Side-chain swaps in a minibinder against a ribosomal subunit interface protein

The surface this binder covers combines helices bearing hydrophobic and acidic side chains, part of a strand, and loops rich in charged residues. It belongs to a ribosomal subunit interface protein from unclassified Candidatus Micrarchaeota. All structures and binding effects here are model predictions, and experiments might show otherwise.

Target sequence: MLKKIVAKVKSIRTHIVDSITRRPDVNVSGLKPEEKVFKESVEEECRRALGKIRKRVPNARISVHVKSSLKGKWYEIKGTLELPGGSMYASASDRELYGALIRVLYEFQEEARRVKSYGKKGGFK

Starting binder, 63 residues: SPSEEFYAIADRLPPDEAIEALIERGERLKRELAAATDHGEKSRLIFQMAQSFVQAYEIARQQ

Each trial makes one swap in the binder and compares it with the best design so far.

Q: What happens on changing tyrosine 7 to phenylalanine, in the binder's first helix?

A: The predicted effect is neutral, so Tyr7 stays. Either ring rests against the target's Arg95, and Phe7 also reaches its Lys73, while binder Gln51 loses a hydrogen bond to the backbone of target Leu97. The hydroxyl seems dispensable in this design.

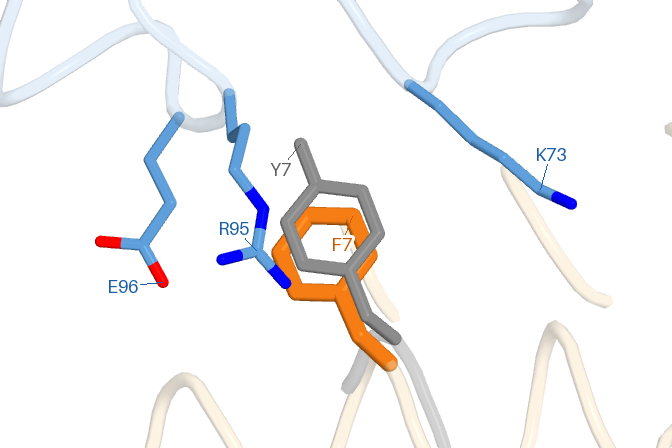
Tyrosine 7 (gray) to phenylalanine (orange), with target Lys73, Arg95 and Glu96 in blue. Throughout, dashed lines are the polar contacts of just the one model drawn; the text counts only contacts that most of the models share.

Q: How does phenylalanine 47 to tyrosine, in the third helix, fare?

A: It scores far below the starting design and is dropped. Phe47 nestles among the target's Phe38, Ser41, Val42, Glu45, Leu97, Tyr98 and Leu101, whereas with Tyr47 the binder cannot be placed reliably. This largely hydrophobic pocket probably lacks the room or the polar partner that a buried hydroxyl needs.

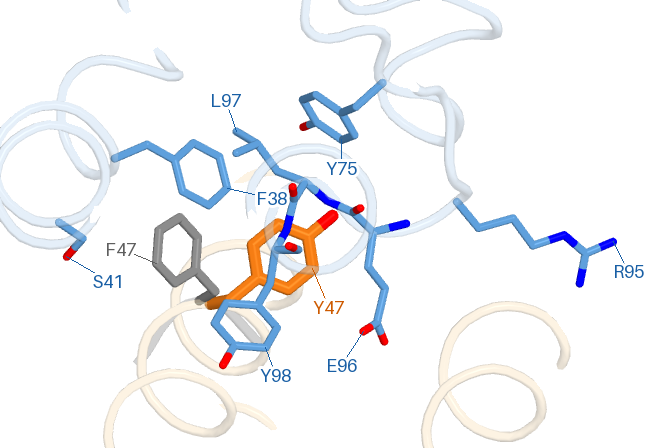
Phenylalanine 47 to tyrosine, laid onto the earlier pose, with target residues including Phe38, Leu97 and Tyr98.

Q: What does glutamate 58 to threonine do, late in the third helix?

A: The predicted effect is positive, and Thr58 is carried forward. Both side chains touch the target's Lys71, but Glu58 also puts a negative charge near the target's Glu34. With neutral threonine there, binder Arg61 forms a salt bridge to Glu34. The likely benefit is that a repulsion gives way to an attraction.

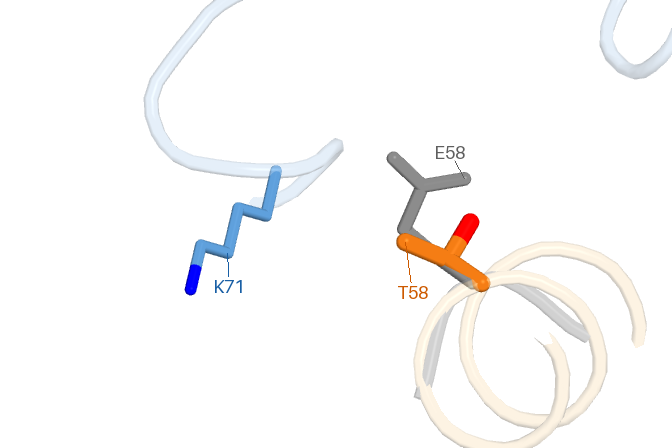
Glutamate 58 to threonine beside target Lys71, with the old binder laid onto the new pose.

Q: And arginine 61 to serine, near the binder's C-terminus?

A: This scores below the best design so far, which keeps Arg61. The salt bridge to target Glu34 disappears, and the short, uncharged serine finds no lasting partner. That supports the idea that the charge pair contributes.

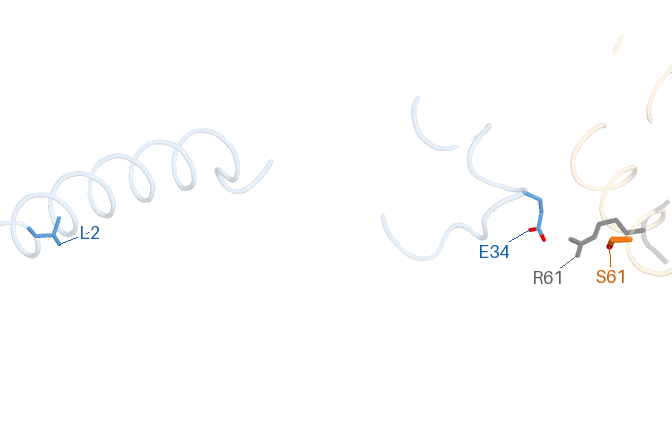
Arginine 61 to serine, with target Leu2 and Glu34.

Q: What follows from phenylalanine 47 to glutamine?

A: The predicted effect is strongly negative, and Phe47 is retained. Where the ring fills the pocket around the target's Val42, Leu97 and Leu101, glutamine yields no dependable bound arrangement. A flexible, polar amide is presumably a poor substitute for a flat, nonpolar surface.

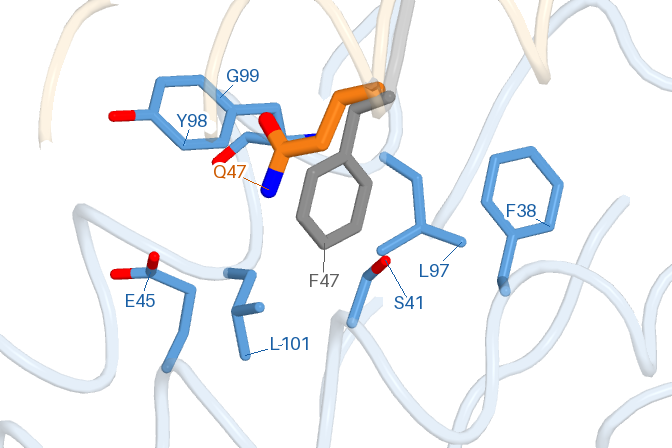
Phenylalanine 47 to glutamine, laid onto the earlier pose, with target residues including Phe38, Leu97 and Leu101.

Q: Does isoleucine 23 to leucine, in the second helix, make a difference?

A: The two score about level, so Ile23 remains. Isoleucine leans on the target's Ile5 and Lys8, while leucine, which branches farther from the backbone, makes no consistent contact. That packing appears to count for little.

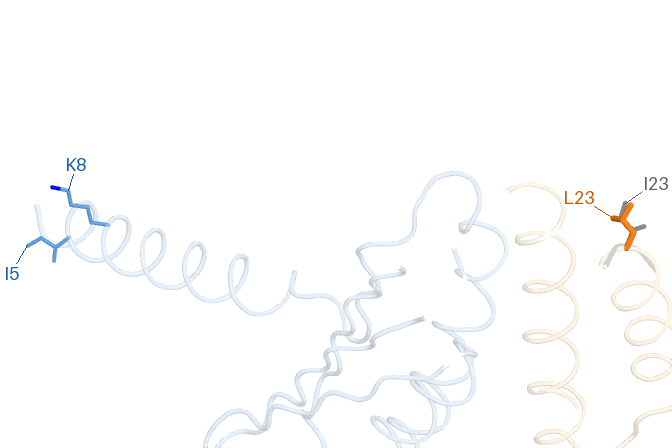
Isoleucine 23 to leucine, with target Ile5 and Lys8.

Q: What about serine 43 to tyrosine, in the third helix?

A: The variant scores far below the best design so far and is set aside. Ser43 hydrogen-bonds to the target's Glu45, but with tyrosine the modelled complex becomes uncertain. Position 43 lies one helical turn from binder Phe47, so a bulky ring may keep the helix from seating.

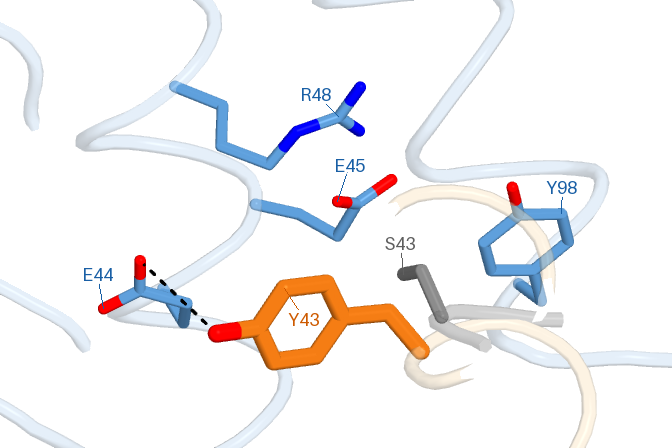
Serine 43 to tyrosine, with target Glu44, Glu45, Arg48 and Tyr98.

Q: How does the design respond to tyrosine 57 to glutamine, farther along that helix?

A: The predicted effect is negative, so Tyr57 stays. Its ring lies against the target's Ile5, Val6 and Glu34, of which glutamine keeps only Ile5. Binder Arg61 also loses its salt bridge, and binder Gln51 and Thr58 part from target Glu96 and Lys71, respectively. The ring may help steady this whole stretch.

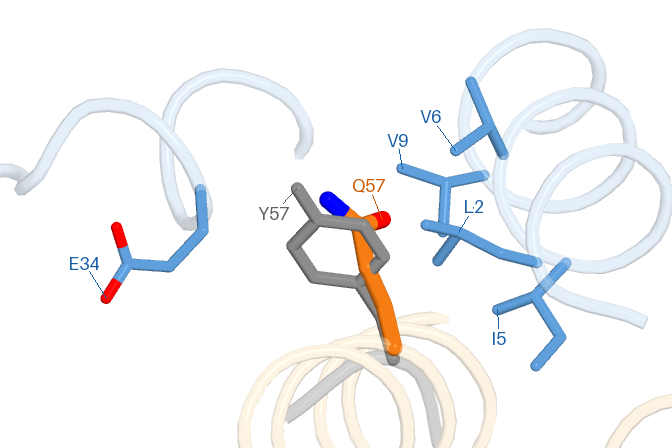
Tyrosine 57 to glutamine, with target residues including Ile5, Val6 and Glu34.

Q: What comes of arginine 44 to tryptophan, also in the third helix?

A: It scores below the best design so far and is not kept. Either side chain sits against the target's Tyr98, so the large ring gains no new partner, and binder His39 loses a hydrogen bond to target Glu45. That loss, or the missing positive charge near an acidic surface, could account for the result.

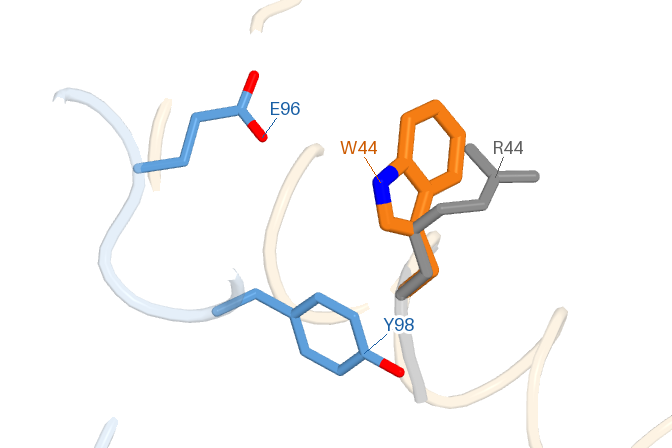
Arginine 44 to tryptophan, with target Glu96 and Tyr98.

Q: Where does glutamine 55 to tyrosine, in the same helix, rank?

A: It scores about the same, and Gln55 is retained. Glutamine hydrogen-bonds to the backbone of Lys71 in a target loop, whereas tyrosine lies along that loop's Lys71 and Lys73. Binder Gln51 and Gln62 gain hydrogen bonds to the target's Gly72 backbone and Lys71, respectively. Gains and losses seem to cancel.

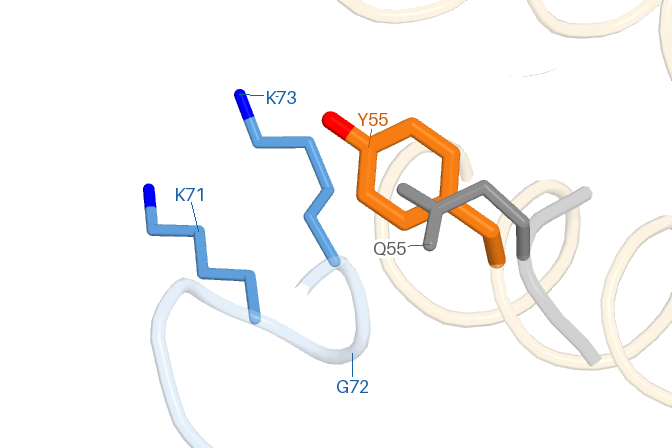
Glutamine 55 to tyrosine, with target Lys71, Gly72 and Lys73.

Q: What is the effect of tyrosine 57 to phenylalanine?

A: The prediction is essentially unchanged, leaving Tyr57 in place. Phenylalanine still meets the target's Glu34 but not its Ile5 or Val6. Binder Ser43 gains contact with target Tyr98 and binder Gln48 with target Glu96, while binder Thr58 leaves target Lys71. Set beside the glutamine variant, this suggests that the ring matters more than its hydroxyl.

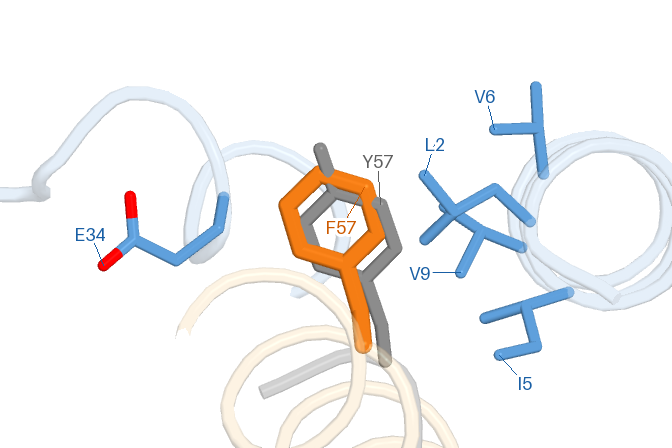
Tyrosine 57 to phenylalanine, with target residues including Ile5, Val6 and Glu34.

Q: How does serine 43 to threonine compare?

A: The predicted effect is neutral, so Ser43 stays. Threonine preserves the hydrogen bond to the target's Glu45 and adds packing against its Glu45 and Tyr98, though binder His39 loses its own bond to Glu45. The site apparently accepts a hydroxyl on a small side chain, but not on one as large as tyrosine.

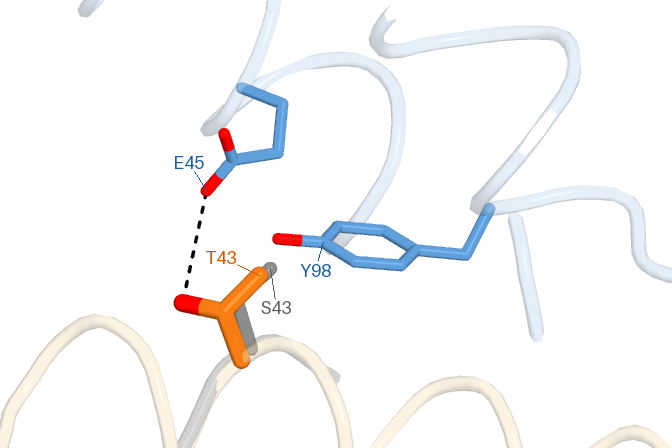
Serine 43 to threonine, with target Glu45 and Tyr98.

Q: With Thr58 now in the binder, what does phenylalanine 47 to tyrosine do?

A: Again it scores far below the best design so far and is dropped. Phe47's fit in the hydrophobic pocket gives way to a complex too uncertain to interpret. The change at position 58 does not seem to make the hydroxyl any easier to accommodate.

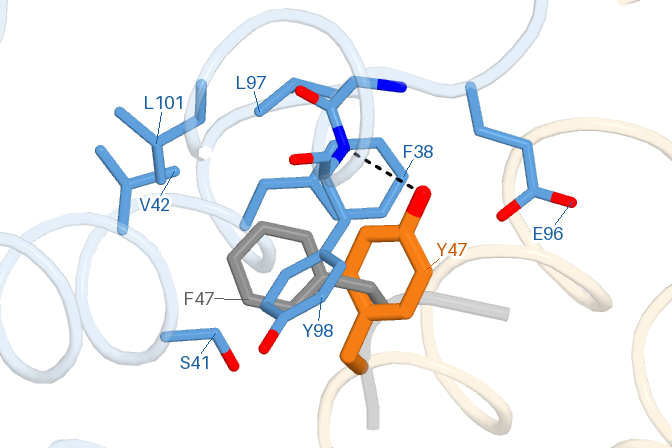
Phenylalanine 47 to tyrosine, with target residues including Phe38, Val42, Leu97 and Leu101.

Q: What about alanine 50 to glutamine, midway along the third helix?

A: This scores above the best design so far, and Gln50 joins Thr58. Alanine touches the target's Ile12 and Phe38. Glutamine lies against the target's Val37 and Phe38 and hydrogen-bonds to its Ser41 and the Val37 backbone. These bonds plausibly outweigh the losses elsewhere: binder Ile23 and Phe47 separate from target Ile5 and Phe38, respectively, and binder Glu27 gives up a salt bridge to target Lys8.

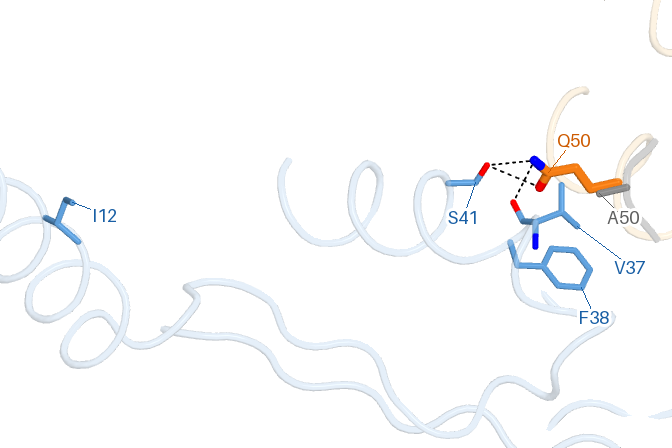
Alanine 50 to glutamine, with target Ile12, Val37, Phe38 and Ser41.

Q: How does tyrosine 7 to phenylalanine fare in this design?

A: Here the predicted effect is negative, so Tyr7 is kept. Both rings rest on the target's Arg95, and the contacts do not explain the drop. The same swap is neutral in the starting design, so its effect may depend on the surrounding sequence.

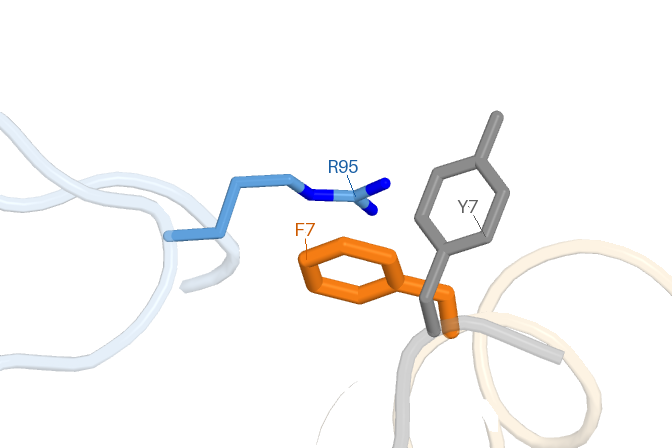
Tyrosine 7 to phenylalanine, with target Arg95.

Q: What does leucine 22 to tyrosine do, in the second helix?

A: The predicted effect is strongly positive, and Tyr22 is adopted. Leu22 has no persistent contact with the target, whereas the longer tyrosine hydrogen-bonds to its Arg95. Binder Tyr7 now touches and hydrogen-bonds to target Glu96, and binder Gln55 meets target Gly72, though binder Thr58 loses touch with target Lys71. The gain probably comes from the first and second helices holding the target's Arg95 and Glu96 loop together.

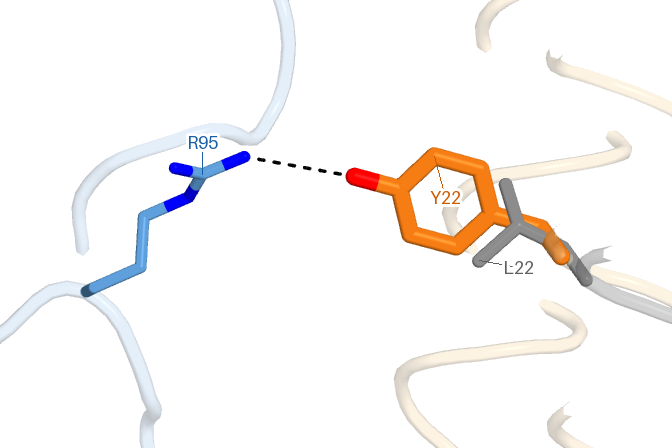
Leucine 22 to tyrosine, with target Arg95.

The best design overall combines leucine 22 to tyrosine, alanine 50 to glutamine and glutamate 58 to threonine. It scores far above the start, and its interface is predicted with confidence.

Final binder: SPSEEFYAIADRLPPDEAIEAYIERGERLKRELAAATDHGEKSRLIFQMQQSFVQAYTIARQQ

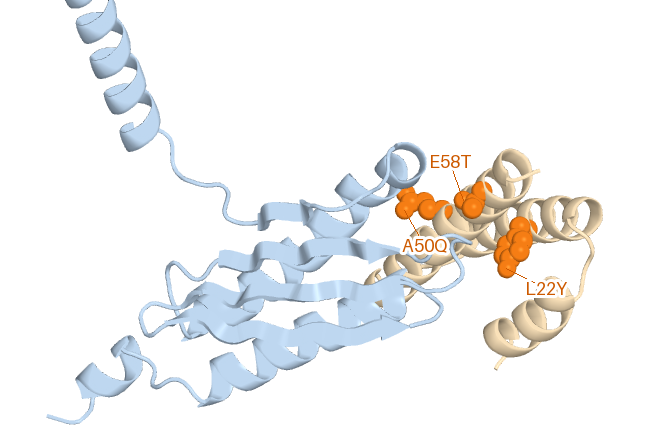
The whole final complex, with the target pale blue, the binder pale orange and the side chains that differ from the start as orange spheres.

The predictions favor an interface built around the binder's third helix, with Phe47 in the pocket lined by the target's Val42, Leu97, Tyr98 and Leu101. On either side of it, they favor serine or threonine at 43 to bond with target Glu45, and glutamine at 50 to bond with target Ser41 and the Val37 backbone. Arginine is preferred to tryptophan at 44. Binder Gln51 bonds to the backbone of target Arg95 and Leu97, though no swap tests it.

Around the target's Glu34, the favored binder has an aromatic ring at 57, neutral threonine at 58 and arginine at 61. Toward the target's Arg95 and Glu96, it presents tyrosines at 22 and 7. Positions 23 and 55 tolerate the swaps tried. For predicted binding, the things to avoid are a polar group at 47, a bulky ring at 43, a negative charge at 58, and the loss of the ring at 57 or the positive charge at 61.